Client: Which surface of the target does the binder cover?

Consultant: A helix, the loop and strand that follow it, and the C-terminal tail of a bacterial UPF0102 protein, H0V09_08110. The structures and binding outcomes here are all computer predictions, with nothing measured.

Client: Here is the target: MTPDGLCHGARELGNDGESAAALYLESRGFRIAARNLRIGRTEVDLVARKRGTLVFCEVKTRRSARLGLPELAVNARKQQRLLRAAAAYLARHPPAGEVRFDVISVVEDDRGHLRVRHIEGAFRPW

And the starting design, an 89-residue minibinder: GSSNLEKAFKKVLKKTKSGVRTIVKLFLPGVREARRKAKTPEEKRKAAKELIKRFKEIAKVGKKLGVSEKEIRNAGPTAYLLIKYLVLD

The two are predicted to dock like this:
């Protein structure tokens, strides 16, 4: 019995959200290449691949309330951090024909159900 | 070496309307193939070092010859990211 079991009493929405996002991406044919990847001063929530596409995903989670467009945006500082992380990743891992930066919104409703929304290409560096 | 690359870059930029595109097309497939073929840890390290070296030379020559950021973006996201965020700092 590992001490690392899930905490049911406090339900960690962030962990559930990232797991839901990963399952969503897998259901769409992506392979999860990394989770919570630390590169320099930046942590990338999910890195996924499908054919020639490499996706760096920001996962945004919350309980019961809808996420609006401002909450789904990736601010300029975070964009720069993700761009640097993507470059460092590509220097050490197989190249990709397309590189994309996505946001995956996970909202837990009042009944405890997770609703996933996938924003493809939330920003482009070019 | 880098002098051969610079000469080729100059010739292509002066001779064709698509010179920057031509240099990018010659660069990307070879780098992608070398990384794809690397299987052992040592081969992967060597491929990564060669990748960075080639991008540094392309970036240095391009800067010297006045190649615009737009032209670098047209090389695609992998080349753009490596040049802008890994090689040039």
């Amino acid at each position: 019995m590992t001490p690392d079991g899930l905490c049911h009493g406090a339900r960690e929405l962030g962990n559930d959200g990232e797991s839901a996002a990963a399952l969503y991406l897998e259901s769409r044919g992506f392979r999860i290449a990394a989770r919570n990847l630390r590169i320099g001063r930046t942590e990338v929530d999910l890195v996924a691949r499908k054919r020639g596409t490499l996706v760096f995903c920001e996962v945004k989670t919350r309980r019961s309330a809808r996420l609006g467009l401002p909450e789904l945006a990736v601010n300029a500082r975070k964009q720069q951090r993700l761009l640097r992380a993507a470059a460092a990743y590509l220097a050490r891992h197989p190249p990709a024909g397309e590189v994309r930066f996505d946001v995956i919104s996970v909202v837990e409703d009042d009944r405890g159900h997770l609703r996933v929304r996938h924003i493809e290409g939330a920003f482009r560096p070019w | 070496g880098s002098s051969n690359l610079e000469k080729a870059f100059k010739k292509v930029l002066k001779k064709t309307k698509s010179g920057v595109r031509t240099i990018v097309k010659l660069f990307l497939p070879g780098v992608r193939e070398a990384r794809r073929k690397a299987k052992t840890p040592e081969e992967k390290r060597k491929a990564a070092k060669e990748l960075i070296k080639r991008f540094k030379e392309i970036a240095k020559v391009g800067k010297k010859l006045g190649v615009s950021e737009k032209e670098i973006r047209n090389a695609g996201p992998t080349a753009y990211l490596l040049i802008k965020y890994l090689v040039l700092d």

Each round makes substitutions in the parent, the best binder so far. The first is leucine 81 to glycine, in the fourth helix, where the leucine rests against the target's Ala87, Val99 and Trp126.

Consultant: That is expected to reduce affinity, and no reliable complex emerges. Glycine probably leaves a hydrophobic gap and loosens the helix.

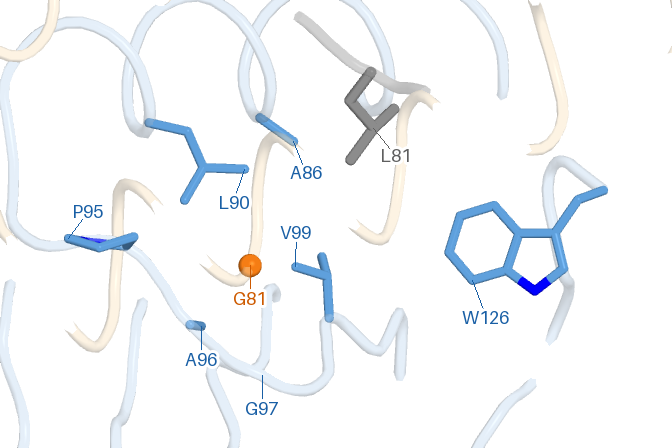
Leucine 81 to glycine on the parent's pose near target Val99 and Trp126, with the old side chain gray, the new residue orange and target residues blue. Throughout, dashed lines are the polar contacts of just the one model drawn; a bond that most other predictions lack is treated as absent in the text.

Client: What about leucine 51 to histidine with tyrosine 80 to methionine? The leucine, in the third helix, grazes target Leu90 and Ala91, while the tyrosine lies against Trp126.

Consultant: The pair ranks lower, with uncertain docking. Lost aromatic contact or a polar group disturbing the binder's packing could be responsible.

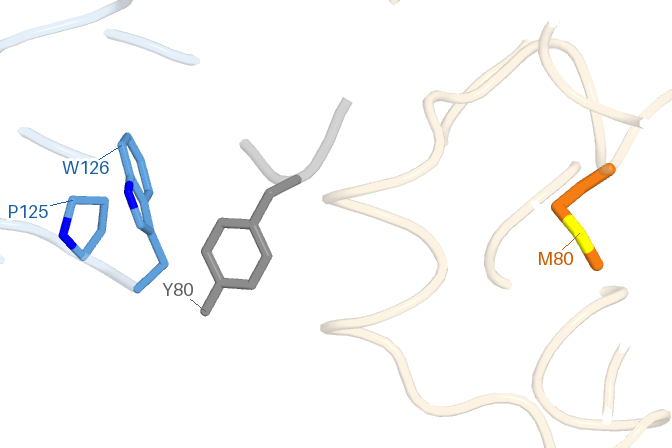
Tyrosine 80 to methionine on the parent's pose, beside target Pro125 and Trp126.

Client: Next come alanine 48 to arginine, where the alanine brushes target Ala91, and leucine 81 to methionine, at that three-residue hydrophobic contact.

Consultant: Predicted affinity is lower, and the binder has no dependable placement. Arginine may crowd a small site, or methionine may fit less snugly than leucine.

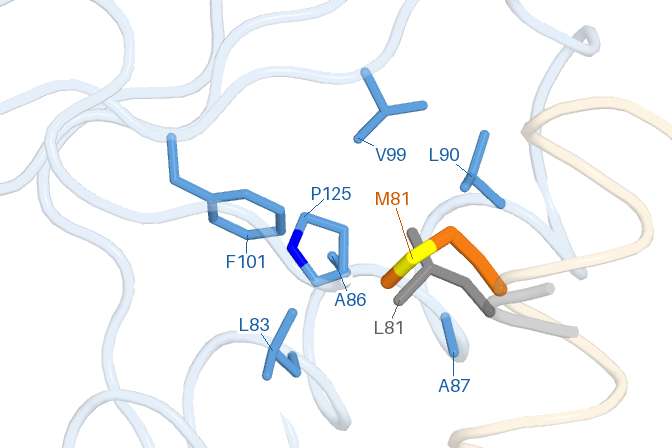
Leucine 81 to methionine among target Leu83, Ala87, Leu90 and Val99.

Client: And leucine 82 to alanine with tyrosine 85 to lysine? The leucine meets target Ala91, and the tyrosine covers Leu83 and Arg84.

Consultant: The predicted effect is negative, leaving the binding mode unresolved. Both remove hydrophobic surface, and lysine may also repel the target's Arg84.

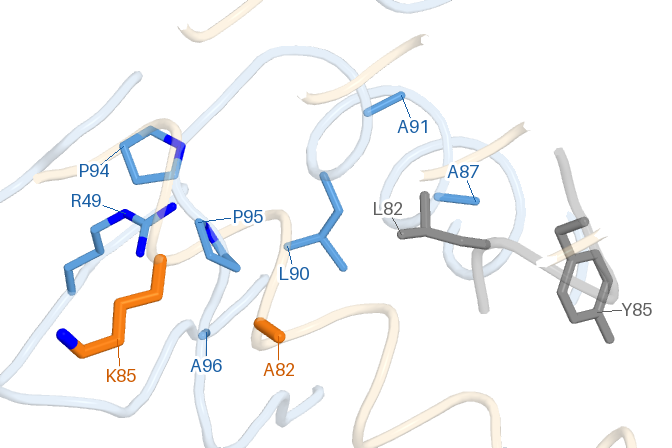
Leucine 82 to alanine and tyrosine 85 to lysine on the parent's pose, near target Ala87, Leu90 and Ala91.

Client: Take leucine 81 to arginine with leucine 82 to isoleucine, neighbors that together cover target Ala87, Ala91, Val99 and Trp126.

Consultant: This is predicted to be harmful, with no trustworthy pose. Burying a charge is a plausible cause, though isoleucine's branching could contribute.

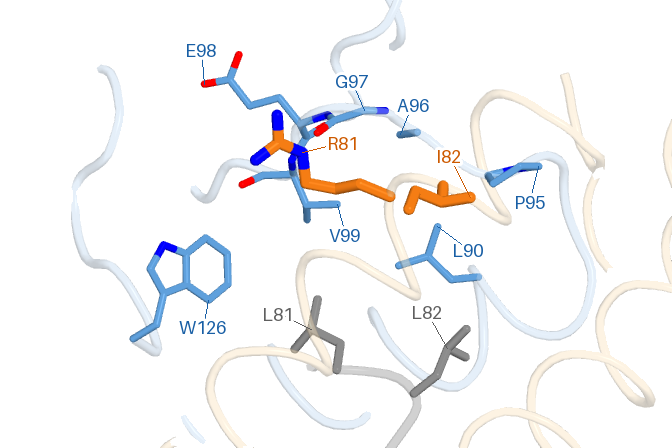
Leucine 81 to arginine and leucine 82 to isoleucine on the parent's pose, near target Leu90, Val99 and Trp126.

Client: How about arginine 32 to lysine with leucine 86 to methionine? The arginine, in the second helix, skims target Pro95, and the leucine touches Ala87.

Consultant: They are predicted to be harmless, and the parent stays. Lys32 makes no lasting contact, while Met86 reaches target Ala87 and Ala88. Both keep their chemical character, which may explain the tolerance.

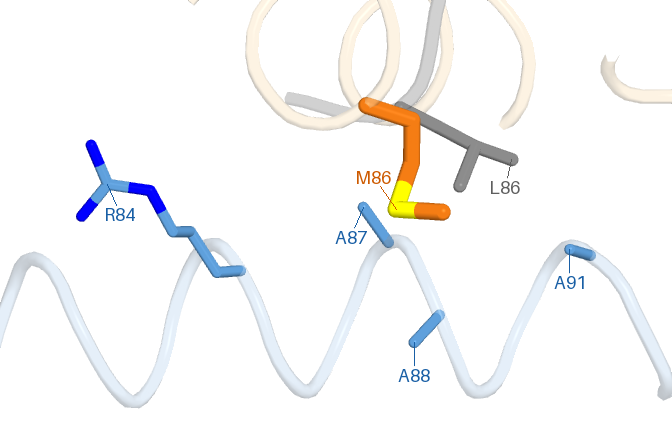
Leucine 86 to methionine beside target Ala87 and Ala88.

Client: Then tyrosine 85 to phenylalanine with leucine 86 to glutamine, replacing the residues on target Leu83, Arg84 and Ala87?

Consultant: That is expected to enhance affinity, and both enter the parent. Phe85 covers all three, while Gln86 has no consistent partner. The binder's Arg35 gives up a hydrogen bond to the backbone of target His93 and meets Pro94. Binder Lys44 and Val87 gain contacts, but Pro77 and Leu81 leave target Val99. The ring may sit better against the target helix, although neither substitution can be credited alone.

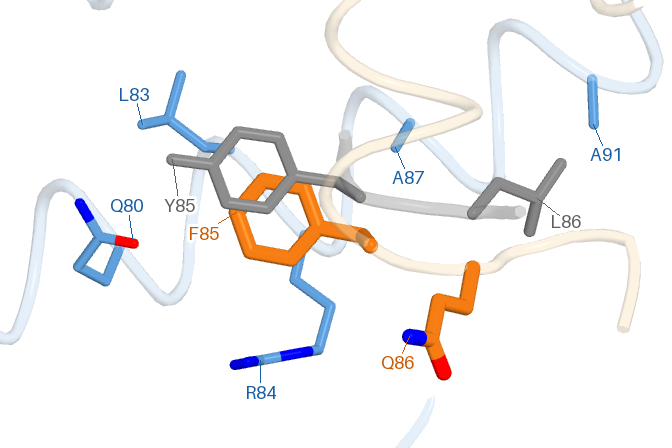
Tyrosine 85 to phenylalanine and leucine 86 to glutamine near target Leu83, Arg84 and Ala87.

Client: What of arginine 35 to leucine? Besides touching target Pro94, this arginine now hydrogen-bonds to the backbone of Leu90 and Ala91.

Consultant: Predicted affinity is much lower, and the docking becomes unreliable. Arginine can satisfy exposed carbonyls at the end of a helix, and leucine cannot, which likely removes an anchor for this pose.

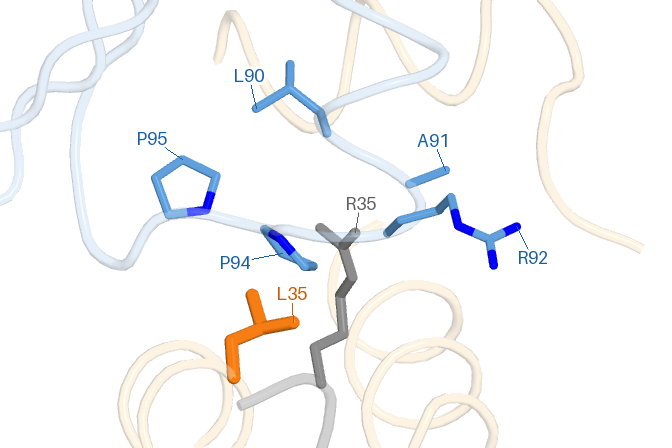
Arginine 35 to leucine near target Leu90, Ala91 and Pro94.

Client: And phenylalanine 85 to valine, replacing the ring across target Leu83, Arg84 and Ala87?

Consultant: It ranks far lower, without a convincing complex. Valine is hydrophobic too, but presumably too short to span that patch.

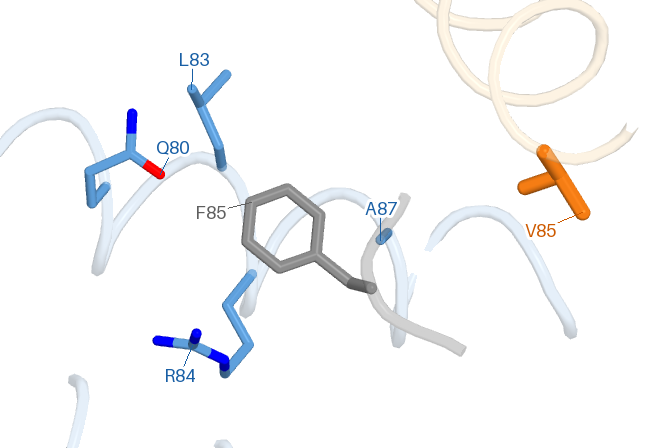
Phenylalanine 85 to valine on the parent's pose, facing target Leu83, Arg84 and Ala87.

Client: Consider lysine 44 to glutamine with leucine 82 to proline. They touch target Arg92 and Ala91, respectively.

Consultant: The predicted effect is strongly negative, and the binder's placement is in doubt. Proline may disrupt the fourth helix here, though glutamine's share is unknown.

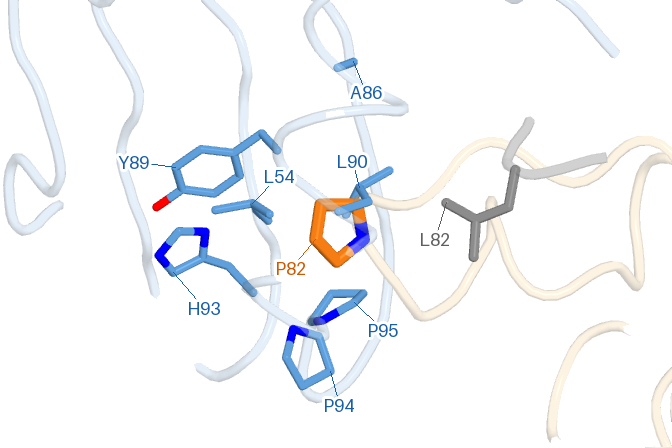
Leucine 82 to proline on the parent's pose, near target Leu90, His93 and Pro94.

Client: Now leucine 81 to methionine with valine 87 to glutamate. In this parent the leucine contacts target Leu83, Ala87 and Trp126, and the valine contacts Ala87 and Ala88.

Consultant: Together they are expected to reduce affinity sharply, and no clear pose survives. A carboxylate facing alanines is probably costly. Methionine has now appeared at 81 in two lower-ranking pairs, but never alone.

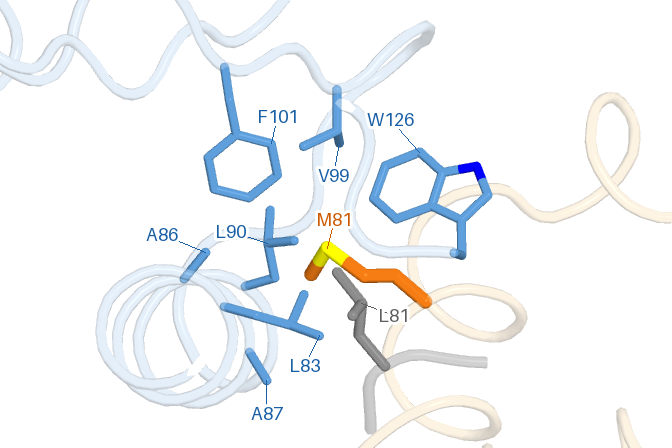
Leucine 81 to methionine among target Leu83, Ala87 and Trp126.

Client: What happens with arginine 73 to lysine, on the fourth helix against target Trp126?

Consultant: Predicted affinity is about the same, so it isn't adopted. Lysine keeps the contact, suggesting that either long, positive side chain suits the indole ring.

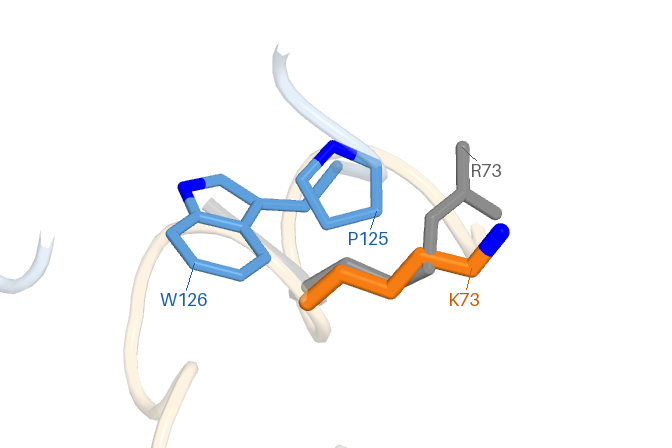
Arginine 73 to lysine beside target Pro125 and Trp126.

Client: And arginine 35 to glutamine with tyrosine 80 to histidine? The arginine holds the target backbone at Leu90 and Ala91, while the tyrosine now just brushes Pro125.

Consultant: They are predicted to be very harmful, leaving no credible docking. Glutamine can donate hydrogen bonds but lacks arginine's reach and charge. That fits the earlier leucine result, though histidine may contribute.

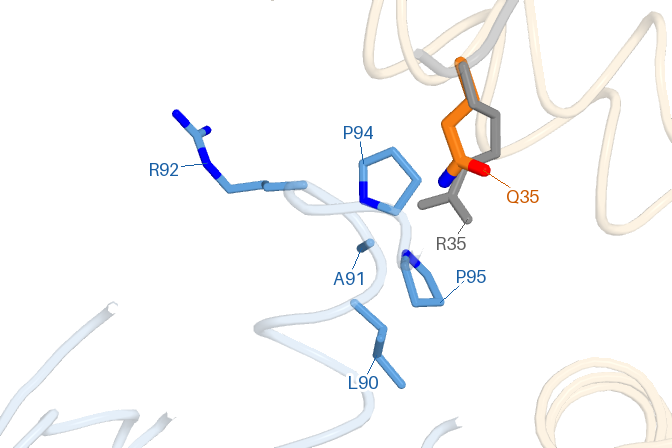
Arginine 35 to glutamine on the parent's pose, near target Leu90, Ala91 and Pro94.

Client: Next is serine 3 to glutamate with threonine 78 to valine. The serine, in the first helix, has no regular target partner, and the threonine touches target Leu90.

Consultant: This pair ranks higher and is carried forward. Val78 meets both Leu90 and Pro95 of the target, Glu3 stays off the interface, and binder Lys44 loses its contact. Exchanging a hydroxyl for a methyl plausibly suits this nonpolar patch, but an indirect effect of glutamate remains possible.

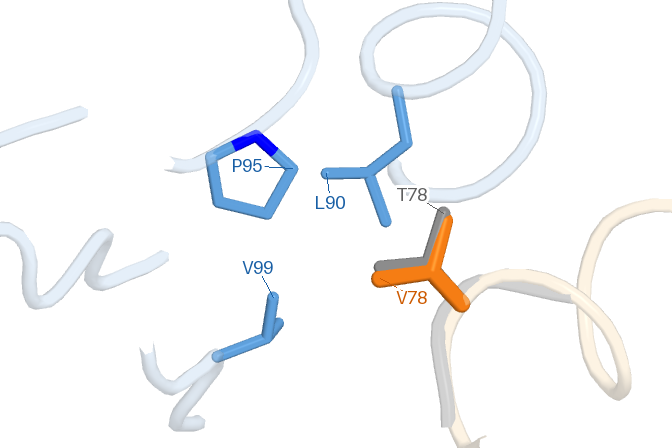
Threonine 78 to valine near target Leu90, Pro95 and Val99.

Client: How about arginine 73 to methionine, against target Trp126, with leucine 88 to alanine, where the leucine grazes Ala91?

Consultant: The predicted effect is negative. Met73 still touches the tryptophan, Ala88 has no stable contact, and binder Arg35 loses its hydrogen bond to target Ala91. A positive charge by the ring may matter, or the smaller alanine may loosen the packing.

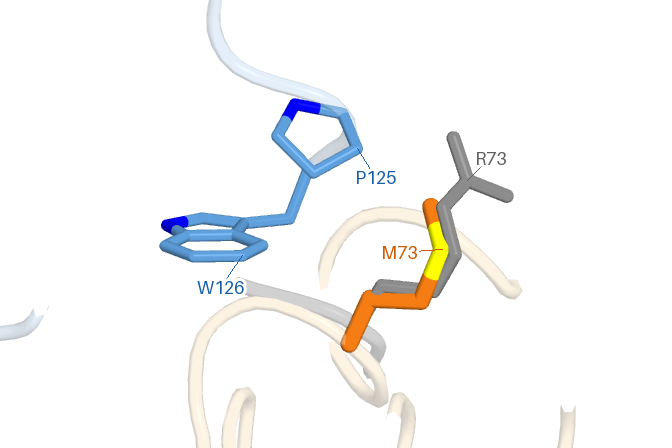
Arginine 73 to methionine beside target Pro125 and Trp126.

Client: Then proline 77 to arginine, another fourth-helix residue resting on target Trp126?

Consultant: That is expected to enhance affinity greatly, and it joins the parent. Arg77 keeps the tryptophan contact, but the pose shifts. Binder Ser18 now hydrogen-bonds to the backbone of target Ala96, and Val20 meets Pro95 and Ala96, while Arg35 releases Leu90, Ala91 and Pro94. Removing proline may regularize the helix, and arginine may add a cation–π interaction.

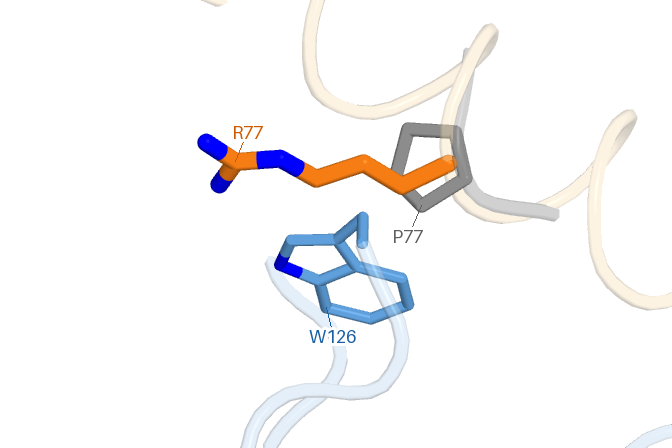
Proline 77 to arginine beside target Trp126.

Client: What about phenylalanine 85 to tyrosine with aspartate 89 to histidine? The ring now covers target Gln80, Leu83, Arg84 and Ala87, and the aspartate, at the binder's end, forms a salt bridge with Arg84.

Consultant: The predicted effect is neutral, so the parent stands. Tyr85 keeps those contacts and hydrogen-bonds to target Gln80, His89 only skims Gln80 and Arg84, and binder Leu81 gains target Pro125. The new hydrogen bond may offset the lost salt bridge.

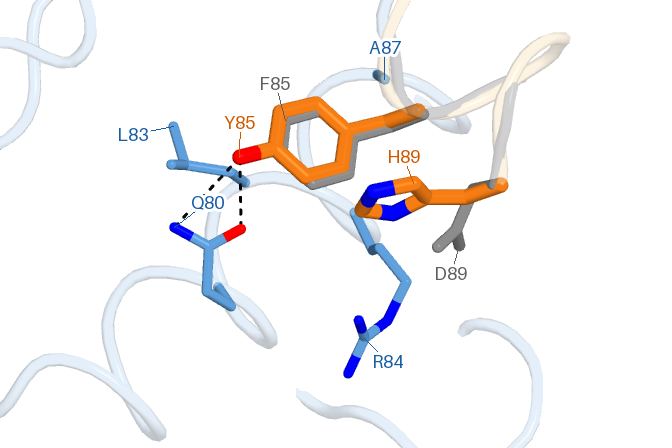
Phenylalanine 85 to tyrosine and aspartate 89 to histidine near target Gln80, Leu83, Arg84 and Ala87.

Client: And arginine 21 to valine with asparagine 74 to serine? The arginine, in the second helix, lies along target Pro94, Pro95 and Ala96, hydrogen-bonding to the backbone of both prolines. The asparagine touches Gly97 and Glu98.

Consultant: Predicted affinity is lower. Val21 retains only target Pro95, and Ser74 hydrogen-bonds to the backbone of Gly97. Binder Leu81 and Gln86 gain contacts on the target helix, but Ser18 and Val20 let go of the loop. The shorter side chains probably hold that loop less well.

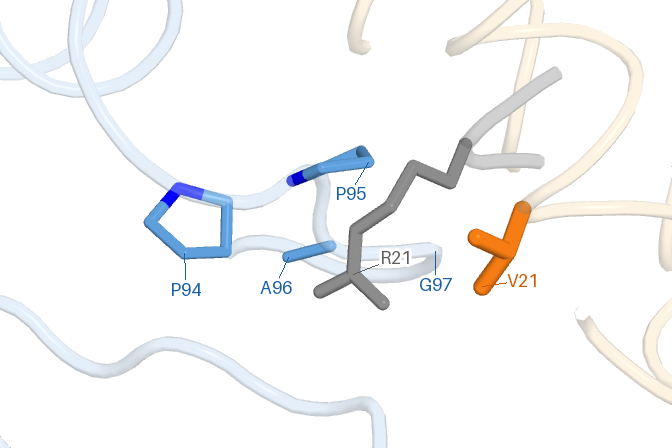
Arginine 21 to valine near target Pro94, Pro95, Ala96 and Gly97.

Client: Which design is best overall?

Consultant: The current parent, carrying Glu3, Arg77, Val78, Phe85 and Gln86. It ranks far higher than the start, with a confidently predicted interface.

Its sequence is: GSENLEKAFKKVLKKTKSGVRTIVKLFLPGVREARRKAKTPEEKRKAAKELIKRFKEIAKVGKKLGVSEKEIRNAGRVAYLLIKFQVLD

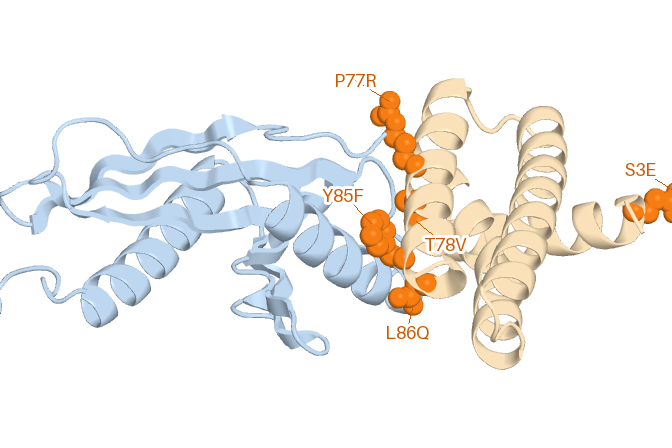
The final complex, with the target pale blue, the binder pale orange and side chains that differ from the start as orange spheres.

Client: So what does this target want from a binder?

Consultant: Along the target helix, the predictions favor an aromatic ring at binder position 85, over Leu83, Arg84 and Ala87, and leucine at 82, against Ala91. The target's Trp126 suits leucine at 81 and arginine at 77. Its proline-rich loop takes valines at 20 and 78, with backbone hydrogen bonds from binder Ser18 and Arg21. The binder's Arg35 appears to anchor only the earlier pose, and the Asp89 salt bridge looks replaceable.

The predictions disfavor glycine at 81, valine at 85 and proline at 77. Paired substitutions also suggest avoiding charges at 81, 85 and 87, alanine or proline at 82, and shorter side chains against the target's loop.